# Fitting a minibinder to a RelE/ParE family toxin

A phenylalanine is the only aromatic residue at this binding site, a largely helical surface that mixes hydrophobic and acidic side chains. The target is a type II toxin-antitoxin system RelE/ParE family toxin from a Xanthomonadales bacterium, and the binder is an 89-residue miniprotein. All structures and binding effects here are computed, not measured.

Target: MKVEITESAQADLEHGADYYLGAGGLALANRFVDDFERCLGLVASHPEIGSRWVARSRRLPLRQFPYSVVYRIDPEFVLILAIAHHRRDPTDIEKGLPT

Starting binder: NEEEREELREELREIAYGLRKLIERFPFVMRMRKNAEGEESEHELKIAKILFPVRAKLLIKAVRASKALSEETKEAIEKFIKELMKEAQ

Co-folded model of the target and the binder:
Amino acid sequence: MKVEITESAQADLEHGADYYLGAGGLALANRFVDDFERCLGLVASHPEIGSRWVARSRRLPLRQFPYSVVYRIDPEFVLILAIAHHRRDPTDIEKGLPT
Amino acid sequence: NEEEREELREELREIAYGLRKLIERFPFVMRMRKNAEGEESEHELKIAKILFPVRAKLLIKAVRASKALSEETKEAIEKFIKELMKEAQ
């Protein structure tokens, strides 16, 4: 299934990557992006792999980081909506999701 | 000292890894590597395109901050990465 990403989710990815670059250097930032890439591959191949979540979304946690890929299944594609830290309030994340 | 030298070597290894990842996931390179399972290849190409900007920007930041690279090498690598970003569109 095709994968698309929102501008908001792209910004989440860049922010997370920048955070880990500062926290642990390029090695840690690369692992964050690689883990996210793995999640996108899983969602593309198995769209229903993530748990049902708020606002008709699904979430799939990263393996090594306290973040989840938040996505929605549309008829022809999967839309990546956010990359959310597990400590974020679900209602704050829901407010940022498209209707 | 030896601790500083090991830190520089690790930095260089990670920069090299980042460059290899960009090259391997460059859309032209991925298209040239045809795959019998086209759907998987199509997924990988699209995902690589989604991640290419963040991988490139992250690597540029690391190169600019490098203590191991000369200014001439930094400029050459940054120019190369920017050319890849242009062609990946």
């Amino acid at each position: 299934m095709k994968v698309e990403i929102t501008e908001s989710a792209q910004a989440d990815l860049e922010h997370g990557a920048d955070y880990y670059l500062g926290a642990g250097g390029l090695a840690l930032a690369n692992r964050f992006v690689d883990d996210f890439e793995r999640c996108l591959g899983l969602v593309a191949s198995h769209p229903e792999i993530g748990s049902r979540w708020v606002a008709r979304s699904r979430r799939l946690p990263l393996r090594q980081f306290p973040y989840s890929v938040v996505y929605r299944i549309d008829p022809e594609f999967v839309l990546i909506l956010a990359i959310a830290h597990h400590r974020r309030d679900p209602t704050d994340i829901e407010k940022g999701l498209p209707t | 000292n030896e601790e500083e030298r090991e830190e520089l070597r690790e930095e260089l290894r990670e920069i090299a890894y980042g460059l290899r990842k960009l090259i391997e996931r460059f859309p032209f390179v991925m298209r040239m590597r045809k795959n019998a399972e086209g759907e998987e290849s199509e997924h990988e190409l699209k995902i690589a395109k989604i991640l290419f900007p963040v991988r490139a920007k992250l690597l540029i930041k690391a190169v600019r901050a490098s203590k191991a690279l000369s200014e001439e090498t930094k400029e050459a690598i940054e120019k190369f990465i920017k050319e890849l970003m242009k062609e990946a569109q």

Each mutant is compared with its parent, the best design so far. Mutated residues belong to the binder, and the partners they touch belong to the target.

## H43A and V54F

On the binder's second helix, His43 touches the target's Ala44, and Val54 meets Leu13, Glu14 and Val33. What happens to binding with H43A and V54F?

Predicted binding stays put. Ala43 has no steady partner, while Phe54 lies against Gln10 and Leu13. The pair is tolerated but not kept.

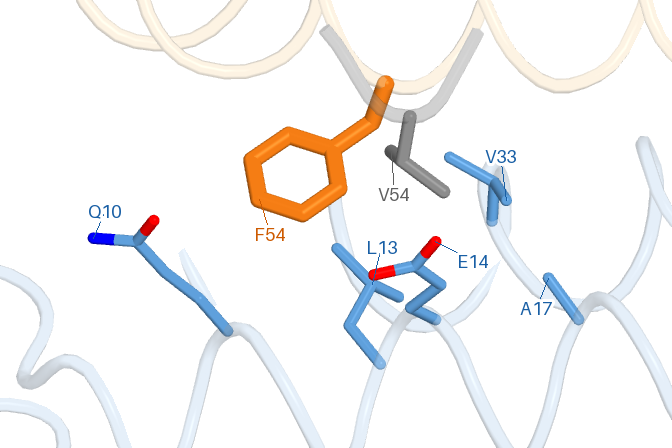
Close-up of V54F near Gln10, Leu13, Glu14 and Val33, with the old side chain gray, the new one orange and target residues blue. The close-ups each come from a single predicted structure, whose polar contacts are dashed; the description keeps to bonds found in a majority of the models.

## V54A

V54A shrinks that same valine. Which binds more strongly, mutant or parent?

They look equivalent in the prediction. Ala54 reaches only Leu13, suggesting that this position is forgiving about size.

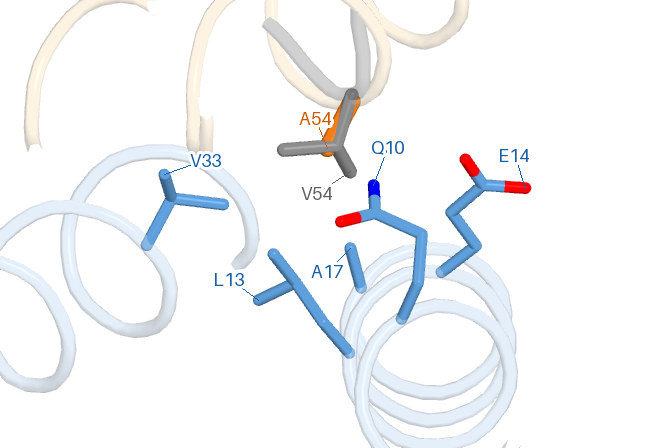
V54A with the target's Leu13, Glu14 and Val33.

## L59I and A62M

Late in the second helix, Leu59 grazes the target's Leu26 and Ala62 rests on it. Do L59I and A62M disrupt association?

No, modelled association is unaffected. Both new side chains touch Leu26, but more hydrophobic surface here apparently adds little.

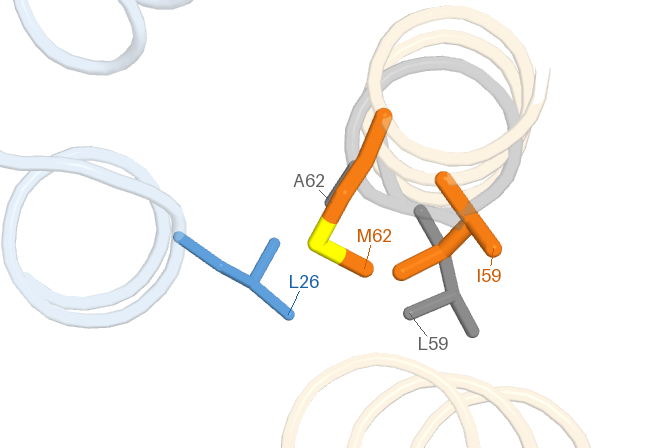
A62M and L59I beside the target's Leu26.

## E14I and I47V

The binder's Glu14, on the first helix, lies against Leu26 and Ala27; its Ile47, on the second, touches Leu40. Does it attach better after E14I and I47V?

No, it is predicted to attach about as before. Both replacements keep those partners, so this parent seems not to need the charge at 14.

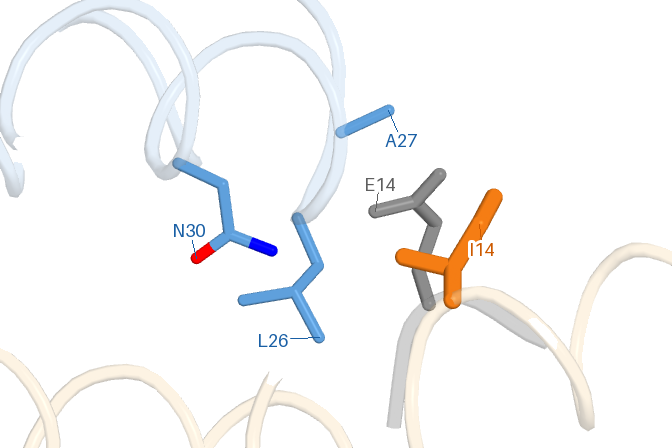
E14I with the target's Leu26, Ala27 and Asn30.

## K21E and I47T

Lys21, on the first helix, forms a salt bridge with Asp34, and Ile47 meets Leu40. How does binding respond to K21E and I47T?

Computed binding holds steady. Thr47 still touches Leu40, while Glu21 finds no lasting partner. The lysine's bridge appears dispensable.

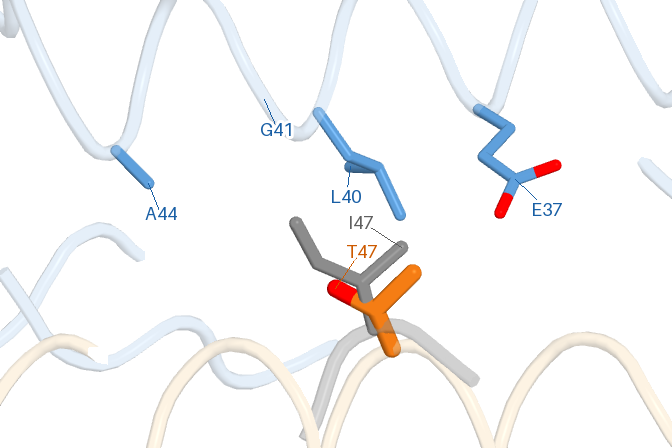
I47T near the target's Glu37, Leu40 and Ala44.

## E14Q

E14Q turns the glutamate lying against Leu26 and Ala27 into an amide. Which ranks higher, mutant or parent?

Neither, by prediction. Gln14 keeps both partners and hydrogen-bonds to Asn30, but the binder's Lys21 loses its bridge, so the changes may cancel. The starting design remains the parent.

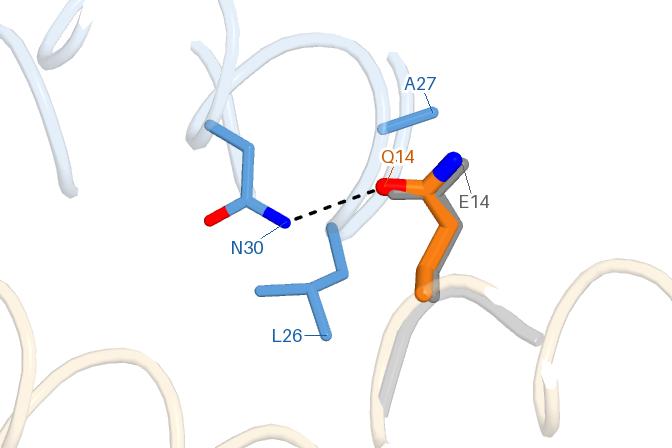
E14Q beside the target's Leu26, Ala27 and Asn30.

## L51F and L59H

Leu51, midway along the second helix, nestles against Phe36 and Glu37, while Leu59 skims Leu26. Do L51F and L59H disturb association?

Yes, predicted association is weakened. Phe51 additionally reaches Leu13, Val33 and Leu40, and His59 touches Leu26, but first-helix contacts with Leu26, Ala27 and Asn30 disappear. The larger ring may unsettle the fit, or histidine may suit its hydrophobic neighbor poorly.

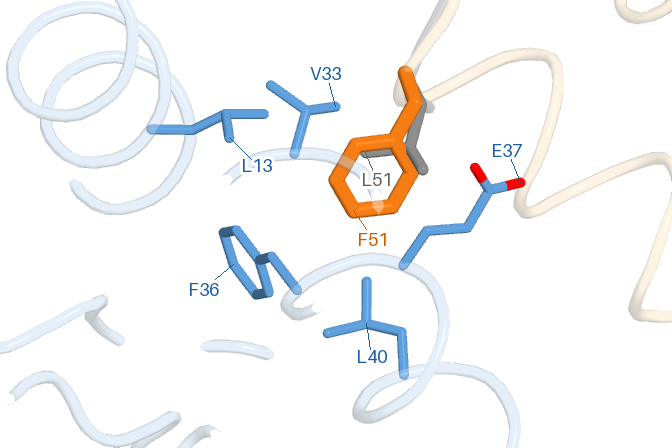
L51F among the target's Leu13, Val33, Phe36, Glu37 and Leu40.

## P53N

Pro53 sits within the second helix and only brushes Gln10. Does the binder attach better after P53N?

Yes, it is predicted to attach better, and this mutant becomes the parent. Asn53 has no steady target contact, so the effect is probably indirect: proline lacks the backbone NH a helix needs, and replacing it may let the helix settle differently. The binder's Glu14 now hydrogen-bonds to the Leu26 backbone, and His43 engages Lys2 and Glu4.

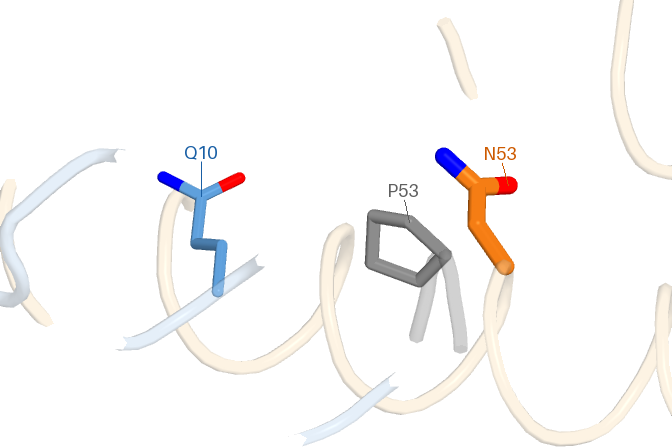
P53N near the target's Gln10.

## I47V and K61L

In this parent, Ile47 touches Ile5, while Lys61, late in the second helix, bridges to Asp18 and leans on Leu21. What do I47V and K61L do to binding?

Predicted binding falls sharply. The binder shifts position, and neither new residue holds a steady contact. Losing the Asp18 bridge is the likelier cause, since Val47 was tolerated earlier, though with a different parent and companion mutation.

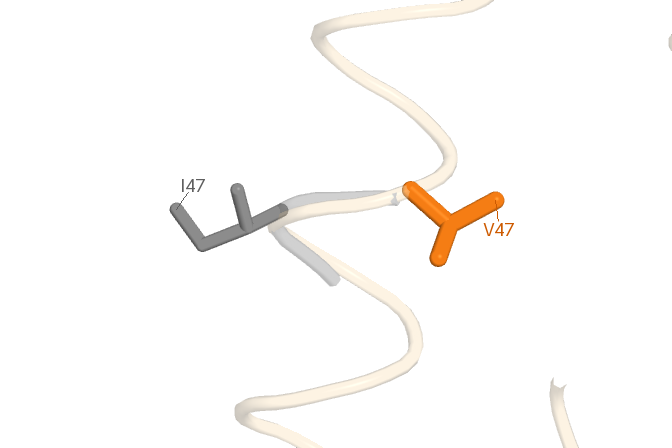
I47V, with the parent overlaid on the new pose and no target residue near enough to draw.

## L59V

L59V puts a shorter, branched side chain where leucine grazes Leu26. Is mutant or parent the stronger binder?

The prediction does not separate them. Val59 settles against Leu26, and like the earlier isoleucine seems to gain little by it.

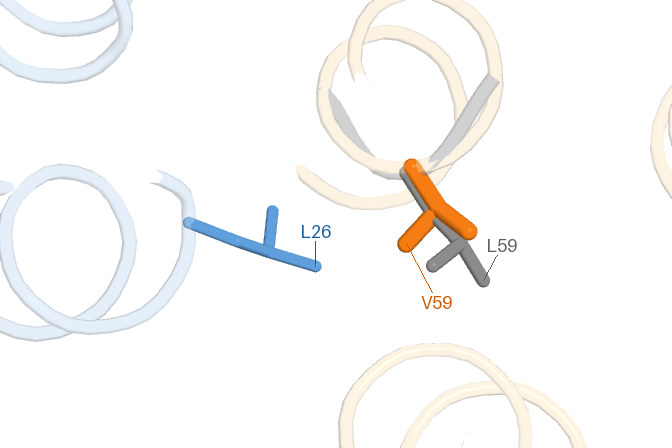
L59V next to the target's Leu26.

## K57L

Lys57, on the second helix, forms a salt bridge with the target's Glu14. Does K57L disrupt association?

No, computed association is unchanged. Leu57 has no steady partner, but the binder's Arg25 picks up a bridge to Glu37. That may compensate, or the lost bridge may be worth little.

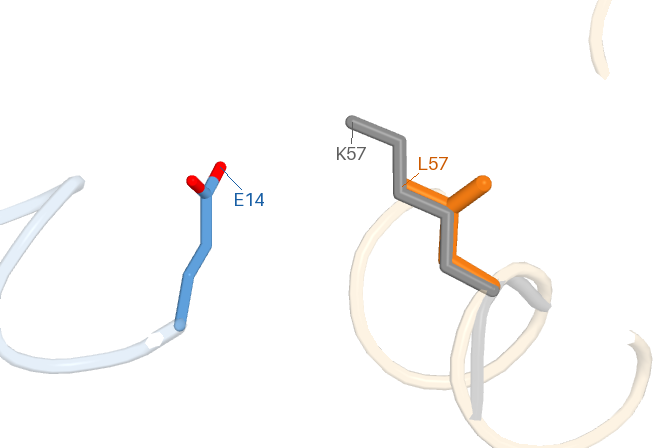
K57L with the target's Glu14.

## H43E

His43 now touches Lys2 and hydrogen-bonds to Glu4. Does H43E improve attachment?

No, modelled attachment is about the same. Glu43 brings a like charge close to Glu4, and the binder's Lys46 loses its bridge to that residue. The contacts do not explain why this goes unpenalized.

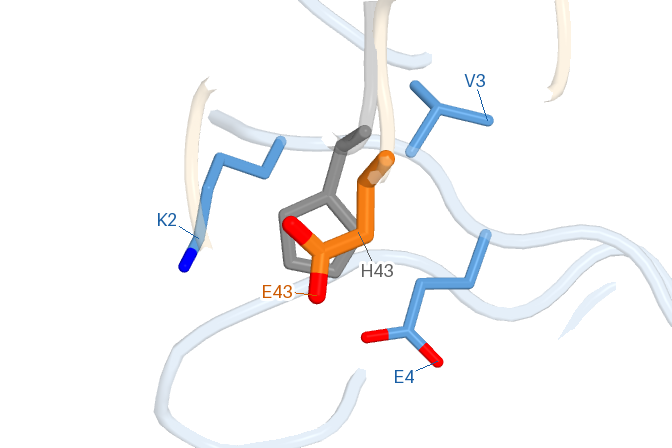
H43E beside the target's Lys2, Val3 and Glu4.

## I15F and H43N

Ile15, on the first helix, makes only glancing contact with Leu26, and His43 meets Lys2 and Glu4. What happens with I15F and H43N?

Predicted binding stays level. Phe15 remains peripheral. Asn43 keeps both partners and adds a hydrogen bond to the Val3 backbone, which apparently is not enough to help.

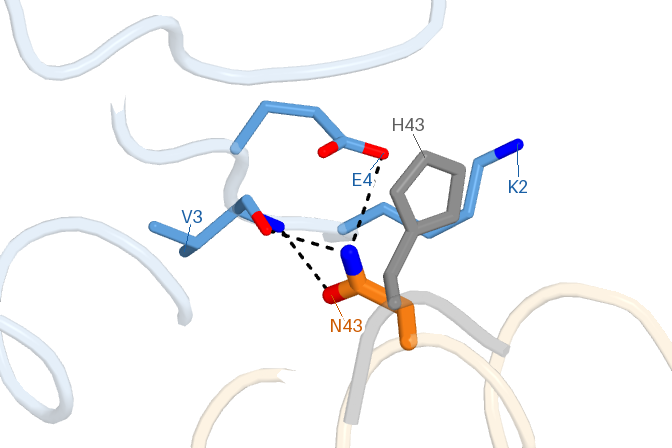
H43N with the target's Lys2, Val3 and Glu4.

## E14Y

The binder's Glu14 hydrogen-bonds to the Leu26 backbone. Which binds more strongly, the E14Y mutant or its parent?

The parent is predicted to be stronger. Tyr14 lies against Ala27 and gives up the hydrogen bond. A bulky ring probably fits poorly at the start of this target helix.

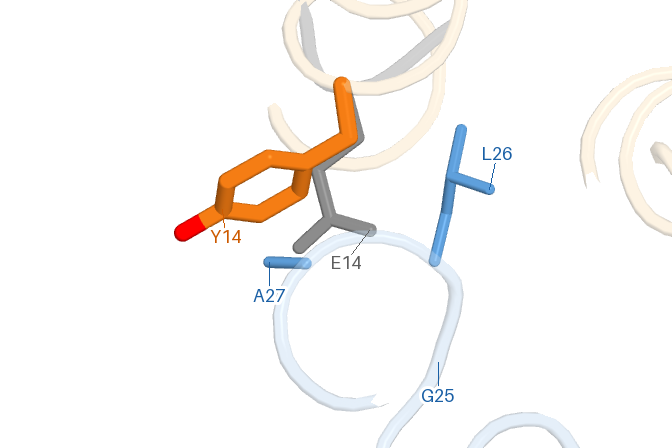
E14Y near the target's Gly25, Leu26 and Ala27.

## E14H and R55M

The binder's Glu14 holds the Leu26 backbone, while Arg55, on the second helix, touches Val33 and bridges to Asp34 and Glu37. Do E14H and R55M disrupt association?

Yes, modelled association suffers. His14 preserves the backbone bond, and Met55 touches Asn30 and Val33 but cannot pair with the acids. The lost bridges are a plausible cause, although a ring at 14 may contribute.

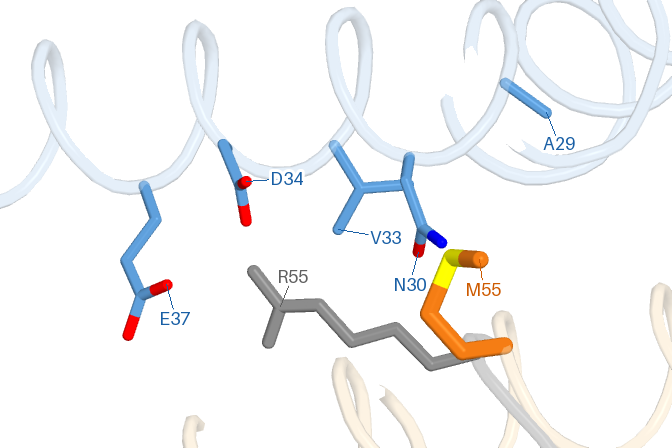
R55M with the target's Asn30, Val33, Asp34 and Glu37.

## I50T and L51K

On the second helix, Ile50 touches Gln10, and Leu51 meets Phe36 and Glu37. Is attachment better after I50T and L51K?

No, it is predicted to be poorer. Thr50 stays with Gln10, while Lys51 bridges to Glu37 but abandons Phe36; the binder's Glu14 also loses its backbone bond. A salt bridge may be a poor exchange for hydrophobic packing, though neither mutation is tested alone.

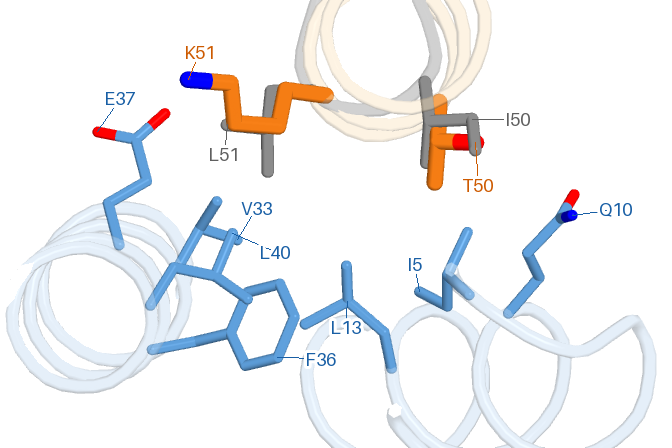
L51K and I50T near the target's Gln10, Phe36 and Glu37.

## E14Q and H43S

The binder's Glu14 bonds to the Leu26 backbone, and His43 engages Lys2 and Glu4. How does binding change with E14Q and H43S?

Predicted binding increases, making this mutant the parent. Gln14 touches Gly25 and hydrogen-bonds to the backbones of Leu26 and Ala27. Ser43 touches Lys2 and bonds to the Val3 backbone, while the binder's Tyr17 gains Leu26, Ala27 and Asn30.

Backbone bonds at separate ends of the site may steady the fit. Neither mutation earns sole credit, especially as E14Q alone was neutral in the starting design.

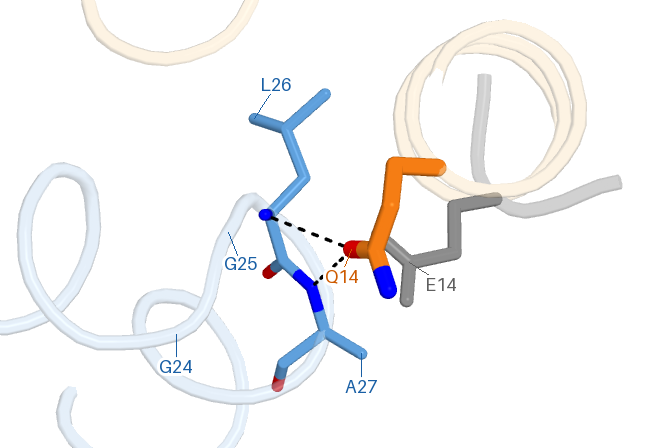
E14Q beside the target's Gly25, Leu26 and Ala27.

## I50M

I50M lengthens the side chain that touches Gln10. Does mutant or parent bind more strongly?

They are computed to be equivalent. Met50 also reaches Ile5 and Leu13, but its flexibility may offset the extra packing.

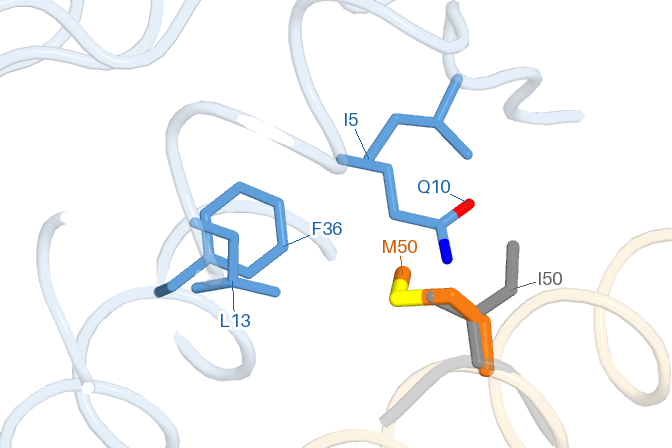
I50M with the target's Ile5, Gln10 and Leu13.

## S43K and L58K

Ser43 touches Lys2 and bonds to the Val3 backbone; Leu58, on the second helix, sits among Ala17, Leu21 and Ala29. Do S43K and L58K disrupt association?

Yes, predicted association declines. Lys43 touches Glu4 and loses the backbone bond. Lys58 bridges to the target's Glu14 and Asp18 but leaves Ala29, and some first-helix contacts vanish. Placing a charge in a hydrophobic patch may be the cost, though S43K could share the blame.

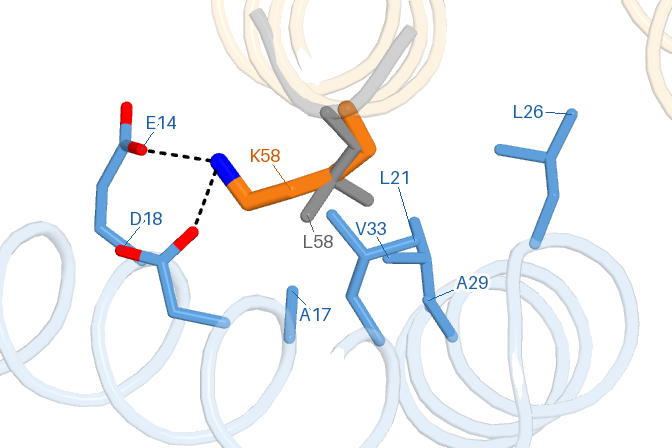
L58K among the target's Glu14, Ala17, Asp18, Leu21 and Ala29.

## What this target wants

The best design carries P53N, E14Q and H43S. Its predicted binding is far better than the starting design's, and its interface is modelled with confidence.

Final binder: NEEEREELREELRQIAYGLRKLIERFPFVMRMRKNAEGEESESELKIAKILFNVRAKLLIKAVRASKALSEETKEAIEKFIKELMKEAQ

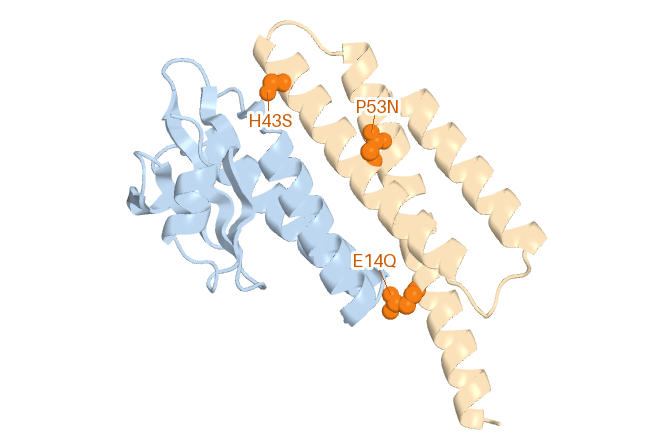
The final complex, with the target pale blue, the binder pale orange and the side chains that differ from the start as orange spheres.

The predictions favor a second helix without proline at 53, carrying hydrophobic residues flanked by positive charges. Leucine suits 51, against the target's Phe36, and 58, against Ala17, Leu21 and Ala29. Arg55 pairs with the target's Asp34 and Glu37, and Lys61 with Asp18. Support for these four comes from double mutants, so their individual weights are uncertain.

Toward the edges, the predictions favor Gln14 together with Ser43, both hydrogen-bonding to target backbone, with Tyr17 lying against the target's Leu26, Ala27 and Asn30. Binder positions 21, 50, 54, 57 and 62 appear more forgiving, and 59 accepts several aliphatic side chains.

The predictions argue against tyrosine at 14 and, more tentatively, against a ring at 51, lysine at 51 or 58, and removing the positive charge at 55 or 61.